Scientist: The target is ribosomal protein S18-alanine N-acetyltransferase from Hyphomicrobiales.

Target sequence: MTFWWFWAPPPVVEEATAEDLDRLAEIHARSFDGVWSSEELAALRAQTGVVILLARRANALGSRNPLGFVILRAVADEAEILTLAVDPRQRGRGIGVQLMRAAMSRLYAERTKMLFLEVDEANEPALRLYRGLGFRKVGERRGYYQAGDGGGGALVMRADLA

Starting minibinder, our first template: MIEFKDGLSVDLSTFNDKDGEKYYLVVATYKKNGKIRRSVFGVKIQDEPISKETLERLARKHLGL

Here is the predicted structure of the unmutated complex.
């Protein structure tokens, strides 16, 4: 027996527009204790080399709200993932992988050789995602994900795109 | 840690790319007026040492400053 959702198209990834930024800020706030407001996302989006990609449902029958997003910054032949956030209600659907693959494909087409990111060393789901995409640890930064006492660290990870 | 004027600092370590070429791993932090901005990037290690001036320029470029 074939279920009808077996034929539903996967989410699409596209560049964010100004109209999306309030919703992206909401997703970010649910995922991090960060303070990236809609205004800060707009300022980031305006910087040279910065692109915000989002995932949303492909068909018009569903919600147009973003399911998740990724921010990248490219400088010369290198780039950094500034954030990756997936709406917690949409986890387990491969949206994070889809966003990362779209970012990496775009950066590769733009001749980026190396892609970096920082990730909380305690965030095992994210670590597993990045390792599956070919990221490897290349360094550490102490105290990134702590308030106050200097515990907890960030891993710096790198993927080769070329 | 290397400190620069105006709240910029850099931590250096090393890594090799897939072809065995050596790079500095640069972790740049900018702190000003209670705000913190960070960036991570690589610089290929060459025979001549990277100057402090070049490192500052690259760090500011990657931080969007």
């Amino acid at each position: 027996m074939t279920f009808w959702w077996f034929w539903a198209p996967p989410p699409v990834v596209e560049e964010a527009t100004a109209e999306d930024l309030d919703r992206l800020a909401e997703i970010h706030a649910r995922s991090f204790d960060g303070v990236w407001s809609s205004e800060e996302l707009a300022a980031l989006r305006a910087q040279t080399g910065v692109v915000i990609l989002l995932a949303r449902r492909a068909n018009a029958l569903g919600s147009r709200n973003p399911l998740g997003f990724v921010i990248l910054r490219a400088v010369a032949d290198e780039a950094e993932i500034l954030t990756l956030a997936v709406d917690p209600r949409q986890r387990g659907r491969g949206i994070g992988v889809q966003l990362m693959r779209a970012a990496m494909s775009r950066l590769y087409a733009e001749r980026t050789k190396m892609l970096f990111l920082e990730v909380d060393e305690a965030n095992e789901p994210a670590l597993r995602l990045y390792r599956g995409l070919g990221f490897r640890k290349v360094g550490e930064r102490r105290g990134y994900y702590q308030a106050g006492d200097g515990g907890g660290g960030a891993l710096v990870m790198r993927a080769d795109l070329a | 840690m290397i400190e620069f004027k105006d709240g910029l600092s850099v931590d250096l370590s090393t890594f090799n790319d897939k072809d065995g070429e050596k790079y500095y791993l640069v972790v740049a932090t900018y702190k000003k007026n209670g705000k913190i901005r960070r960036s991570v990037f690589g610089v290929k290690i060459q025979d001549e040492p990277i100057s402090k001036e070049t490192l500052e320029r690259l760090a500011r470029k990657h931080l969007g400053l």

Colleague: All the structures and binding outcomes here are computed, not measured.

Scientist: What's the verdict on Val40→Glu/Lys61→Arg in the binder?

Colleague: Predicted to be highly detrimental, with no reliable docking left. Val40 lies against the target's Phe116, Glu118 and Val156, and its backbone bonds to Glu80, while Lys61 rests on the target's Val75. A carboxylate between those glutamates may be repelled, though either replacement could be responsible.

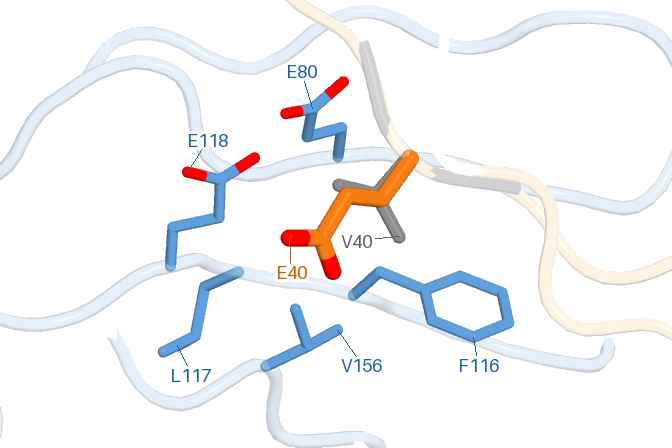
Val40→Glu near the target's Glu80, Phe116, Glu118 and Val156, with the old side chain gray, the new one orange and target residues blue. The close-ups each come from a single predicted structure, whose polar contacts are dashed; a bond that most other predictions lack is treated as absent in the text.

Scientist: Could Arg38→Trp/His62→Thr boost predicted binding?

Colleague: No, it's predicted to reduce binding. Arg38 lies against the target's Arg141 and Tyr144, and tryptophan keeps only Arg141. Thr62 preserves the histidine's backbone hydrogen bond to the target's Arg73 but loses Val75. Either loss might outweigh relief from having two arginines close together.

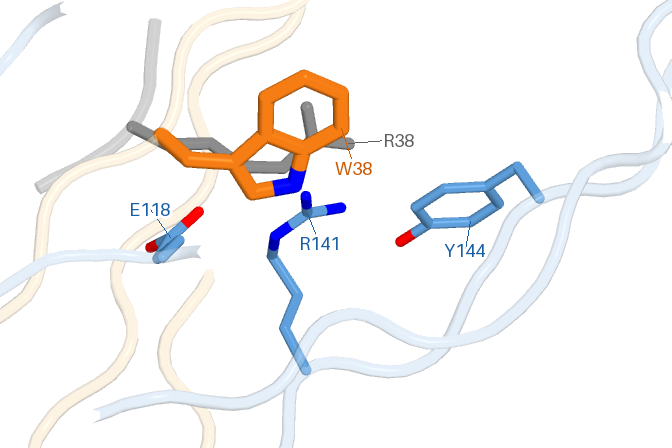
Arg38→Trp beside the target's Glu118, Arg141 and Tyr144.

Scientist: Is Phe15→Tyr/Arg38→Gln predicted to improve on the template?

Colleague: No, it's a long way backward in the prediction, and the binder finds no convincing position. Phe15 nestles among the target's Met114, Phe116, Val138 and Arg158, a largely greasy patch that may not suit a hydroxyl. Glutamine also shortens and neutralizes position 38, so the effects can't be separated.

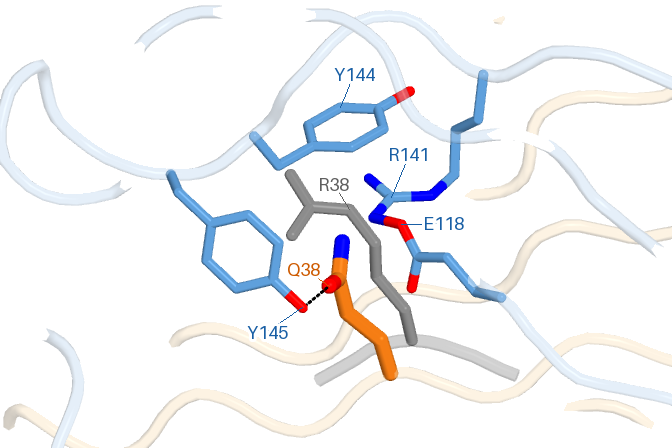
Arg38→Gln with the target's Glu118, Arg141, Tyr144 and Tyr145.

Scientist: Is Arg38→Leu alone expected to bind less or more avidly than the template?

Colleague: Far less avidly in the prediction, with no dependable binding mode. Removing the like charge beside the target's Arg141 isn't enough to help. Arginine's reach and flat tip may matter more, since the large, flat tryptophan at least allowed docking.

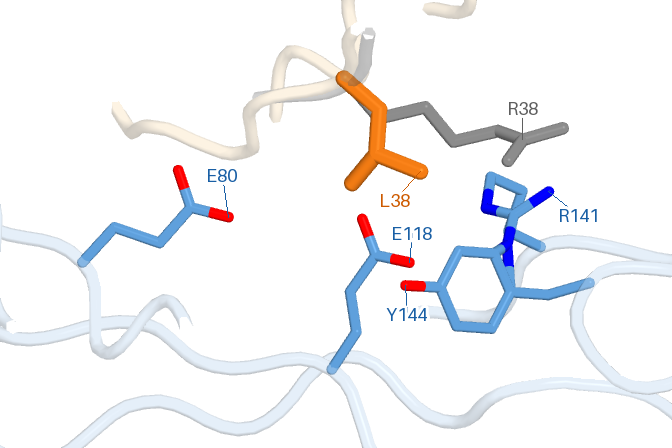
Arg38→Leu with the target's Glu80, Glu118, Arg141 and Tyr144.

Scientist: Would Phe15→Ile compromise the binder's hold?

Colleague: Yes, likely severely, as the modelled complex becomes unreliable. Isoleucine is hydrophobic too, but smaller and branched near the backbone. It probably can't span the target's surface from Met114 to Arg158 as the ring does.

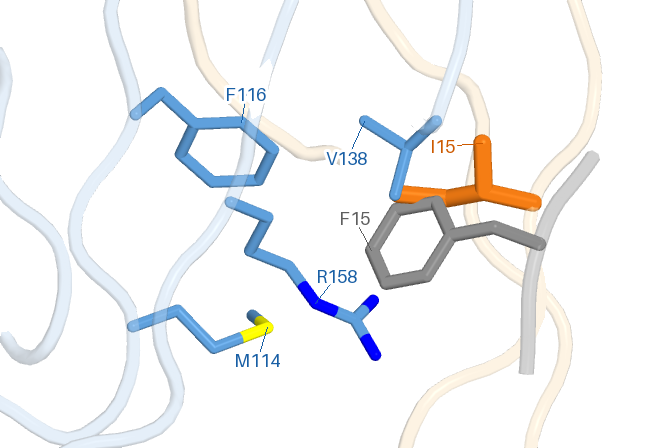
Phe15→Ile among the target's Met114, Phe116, Val138 and Arg158.

Scientist: Any binding penalty from Ser39→Asp?

Colleague: Yes, a heavy predicted penalty, and no trustworthy placement. Ser39 hydrogen-bonds to the target's Glu80. Aspartate would exchange a hydroxyl donor for a negative charge facing another, which plausibly explains the loss.

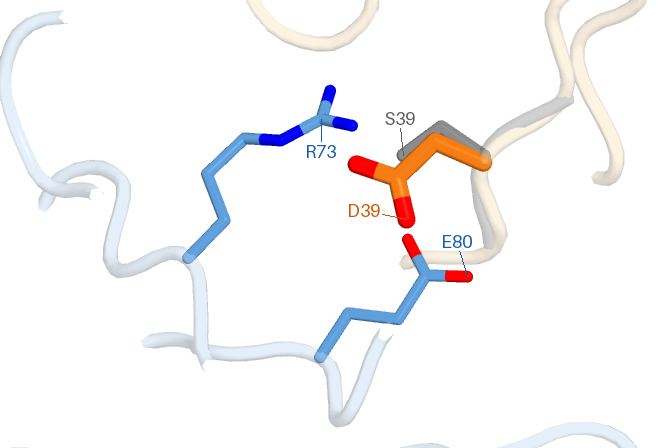
Ser39→Asp near the target's Arg73 and Glu80.

Scientist: And the verdict on Asn16→Glu/Lys32→Phe?

Colleague: Predicted to be beneficial, so the pair joins the template. Asn16 has a backbone hydrogen bond to the target's Arg158, which Glu16 only grazes. Position 32 has no lasting contact with the target as either lysine or phenylalanine. The contacts don't explain this gain, or say which replacement supplies it.

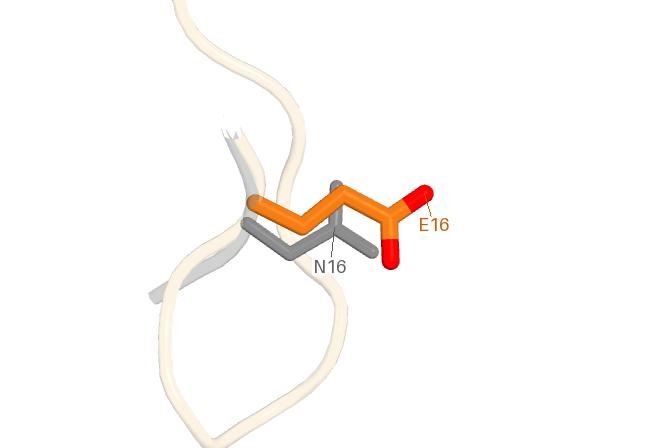
Asn16→Glu, with no target residue close enough to be drawn.

Scientist: Could Leu25→Ile/Arg38→Tyr strengthen the modelled binding?

Colleague: No, it's expected to weaken it greatly, leaving the docking uncertain. Leu25 sits on the target's Phe116, Val138 and Val156, where moving the branch point could spoil the fit. But Arg38, which lies along the target's Arg141, is already known to be sensitive and could account for the result.

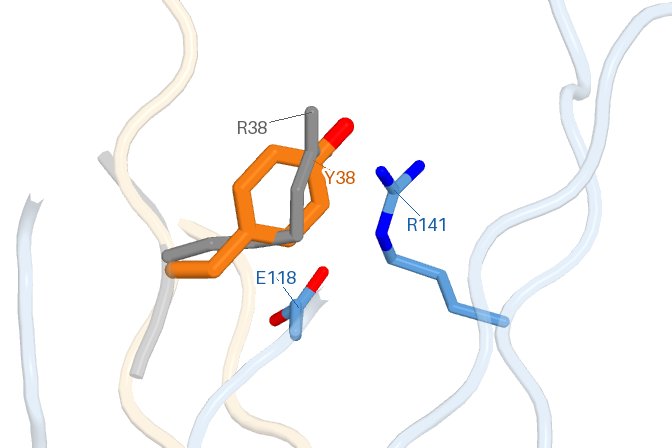
Arg38→Tyr beside the target's Glu118 and Arg141.

Scientist: Is Ser39→Thr/Leu63→Phe expected to be an improvement?

Colleague: No, it's predicted to be a setback. In this template Ser39 hydrogen-bonds to the target's Arg73 and Glu80, and threonine does the same. Leu63 brushes the target's Gln47 and Arg73, whereas phenylalanine brushes only Gln47. The binder's Arg37 also comes near Arg73, so repulsion may contribute.

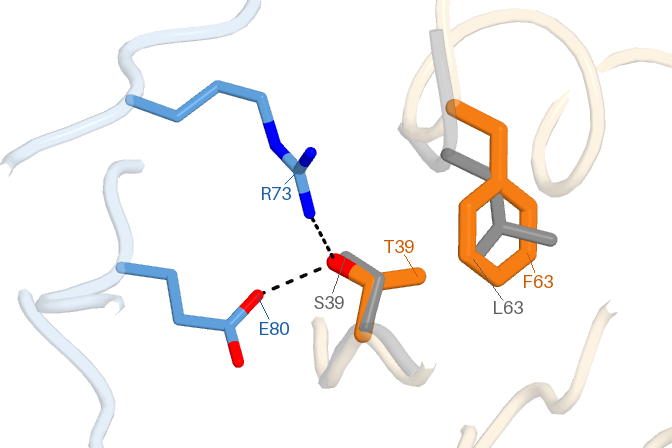
Ser39→Thr/Leu63→Phe, shown with the target's Arg73 and Glu80.

Scientist: Is Tyr23→Trp/Leu25→Phe predicted to bind less or more avidly?

Colleague: Much less avidly, by prediction, and without a credible binding position. Tyr23 leans on the target's Met114, and Leu25 covers the hydrophobic patch around Phe116. Enlarging both may crowd the surfaces apart, though one could be enough.

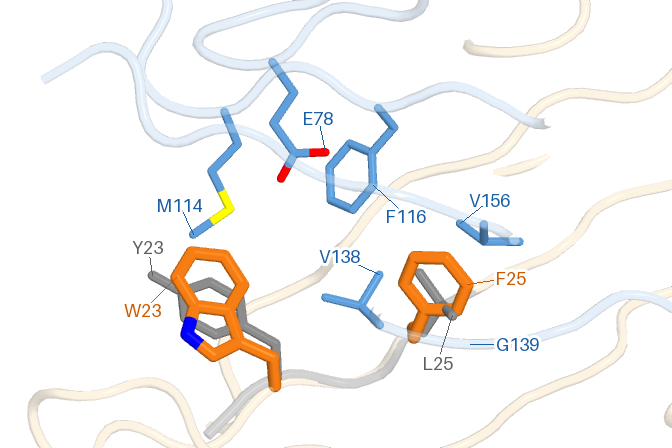
Tyr23→Trp/Leu25→Phe with the target's Met114, Phe116, Val138 and Val156.

Scientist: Would His62→Ala loosen the hold?

Colleague: Yes, the hold is expected to weaken sharply. The backbone hydrogen bond to the target's Arg73 survives, but the contact with Val75 goes, just as with threonine. That suggests the histidine ring provides useful packing from the binder's helix.

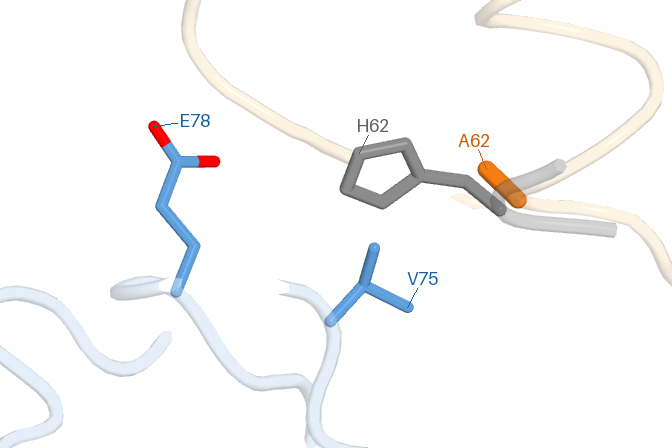
His62→Ala near the target's Val75 and Glu78.

Scientist: Is there a penalty for Phe15→Val/Phe41→Tyr?

Colleague: Yes, a large one in the prediction, which no longer settles on a docking. Phe41 only skims the target's Glu78 and Phe116, whereas Phe15 presses against Phe116, Val138 and Arg158. Given the isoleucine result, I suspect the still smaller valine, but Tyr41 isn't tested alone.

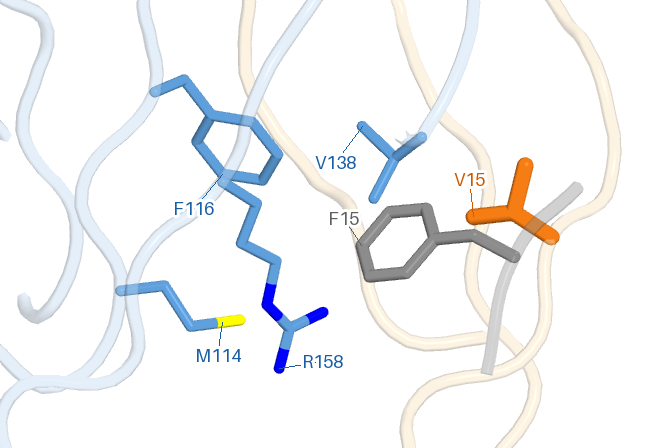
Phe15→Val among the target's Met114, Phe116, Val138 and Arg158.

Scientist: What's the verdict on Val27→Leu?

Colleague: Predicted to be strongly beneficial, and it's carried into the template. Valine touches the target's Arg141, and the longer leucine reaches Val156 as well. The binder's Ala28 backbone and Thr29 now hydrogen-bond to Arg141, and its Glu16 backbone bonds to Arg158, although its Val40 loses contact with Glu118. The extra carbon seems to fill a gap and seat the strand more snugly.

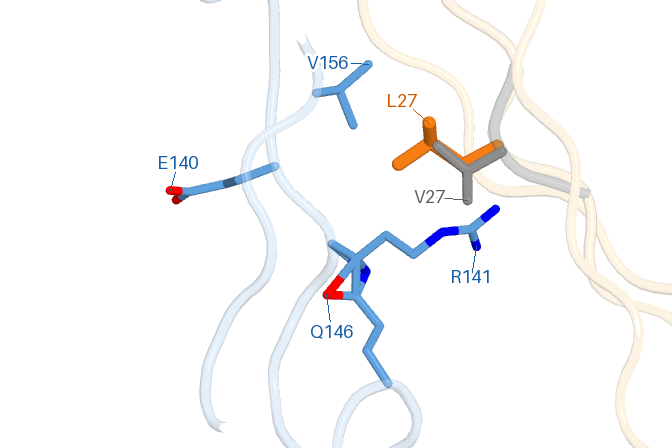
Val27→Leu with the target's Glu140, Arg141, Gln146 and Val156.

Scientist: Could Lys18→Val/Gly42→Leu boost predicted binding?

Colleague: No, predicted binding drops drastically, with no clear placement on the target. Lys18 reaches from a loop to lie on the target's Asp160 and hydrogen-bond to the backbone of Ala162, a bond valine's side chain can't make. Gly42 bonds through its backbone to the target's Glu78, where a leucine might not fit. Either could do the damage.

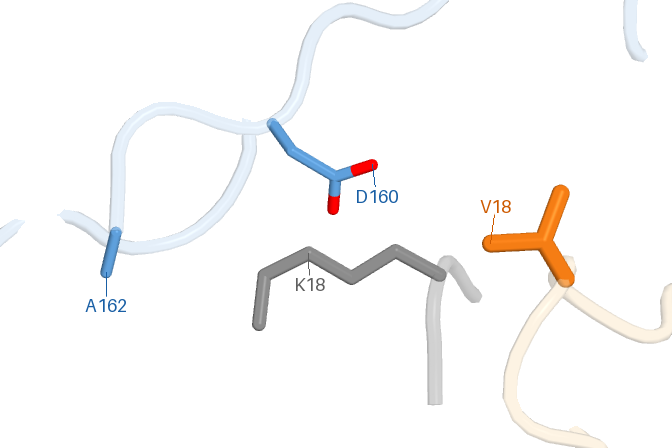
Lys18→Val near the target's Asp160 and Ala162.

Scientist: Is Ala28→Ser/Val40→Asn predicted to improve on the template?

Colleague: Yes, it's a predicted improvement, and both replacements are kept. Ser28 makes the same backbone bond to the target's Arg141 as alanine. Asn40 gives up valine's contact with the target's Phe116, keeps Val156 and the backbone bond to Glu80, and adds hydrogen bonds to Glu80, Glu118 and Arg141. The binder's Arg38 gains a salt bridge to Glu118, while its Glu16 loses the bond to Arg158.

A neutral amide can both donate and accept hydrogen bonds, so it may suit this charged cluster better than the earlier glutamate. Still, Ser28 could share the credit.

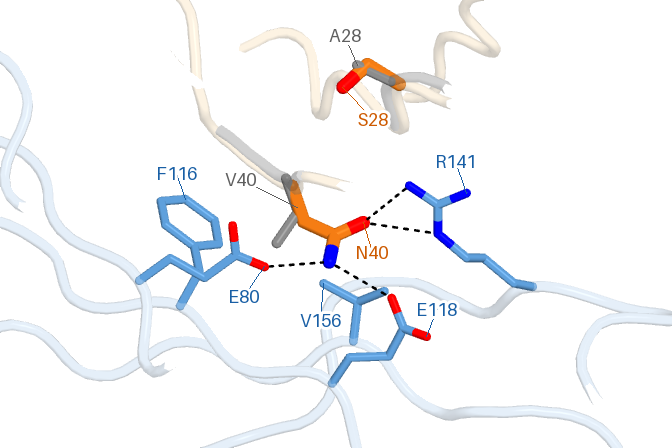
Ala28→Ser/Val40→Asn with the target's Glu80, Phe116, Glu118, Arg141 and Val156.

Scientist: Is Gly42→Trp expected to bind less or more avidly than the template?

Colleague: Far less avidly, the prediction says, and the docking becomes doubtful. Glycine's backbone bond to the target's Glu78 may require an approach too close for a bulky side chain. That would also fit the variant with leucine here.

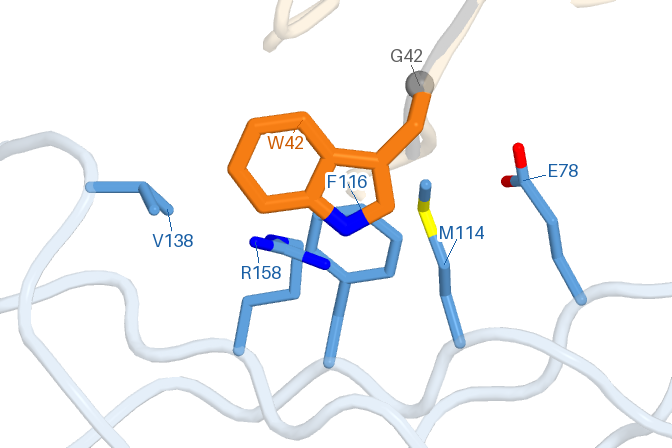
Gly42→Trp with the target's Glu78, Met114, Phe116, Val138 and Arg158.

Scientist: Would Asp17→Tyr/Leu25→Ala compromise the hold?

Colleague: Yes, probably badly, as no well-defined complex is predicted. Asp17 has only glancing contact with the target's Met114, Arg158 and Asp160. Alanine at 25 would leave a hollow over the target's Phe116, Val138 and Val156, which seems the likelier cause, though the tyrosine may add to it.

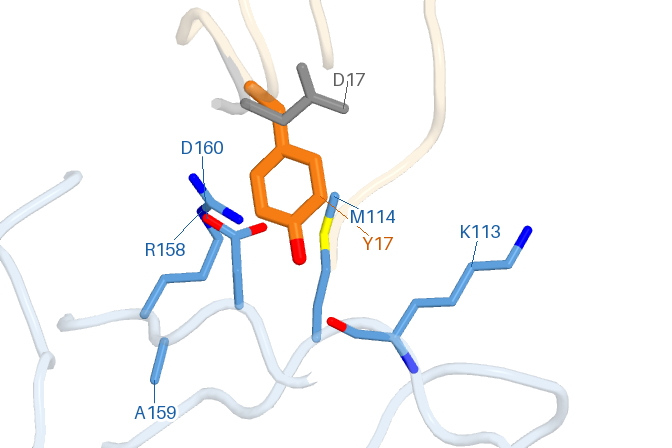
Asp17→Tyr near the target's Lys113, Met114, Arg158 and Asp160.

Scientist: Which design comes out best overall?

Colleague: The template carrying Asn16→Glu/Val27→Leu/Ala28→Ser/Lys32→Phe/Val40→Asn. It is predicted to bind far better than the start, with a confidently modelled interface.

Its sequence is: MIEFKDGLSVDLSTFEDKDGEKYYLVLSTYKFNGKIRRSNFGVKIQDEPISKETLERLARKHLGL

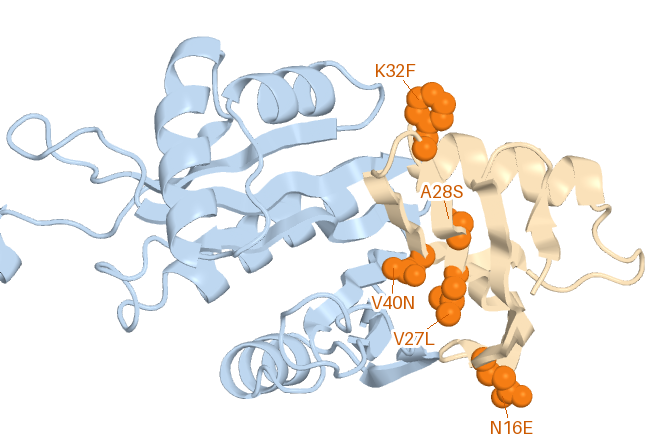
The whole final complex, with the target pale blue, the binder pale orange and side chains that differ from the start as orange spheres.

Scientist: So what does this target want from a binder?

Colleague: The predictions favor closely fitted hydrophobic side chains on the target's strands around Met114, Phe116, Val138 and Val156. That means phenylalanine at binder position 15 and leucine at 27, along with Tyr23 and Leu25, which were only replaced in paired steps.

Beside that patch, they favor hydrogen-bonding partners for the target's Glu80, Glu118 and Arg141: the binder's Thr29, Ser39 and Asn40, plus the long Arg38. Gly42 allows a backbone bond to the target's Glu78. At the edges, the binder's Lys61 and His62 cover the target's Val75, and its Lys18 reaches Asp160 and Ala162.

They disfavor acidic side chains facing the target's Glu80, bulk at binder position 42, and smaller side chains at 15, 38 or 62. Every variant that alters Leu25 is also predicted to bind much worse, so that leucine is best left in place.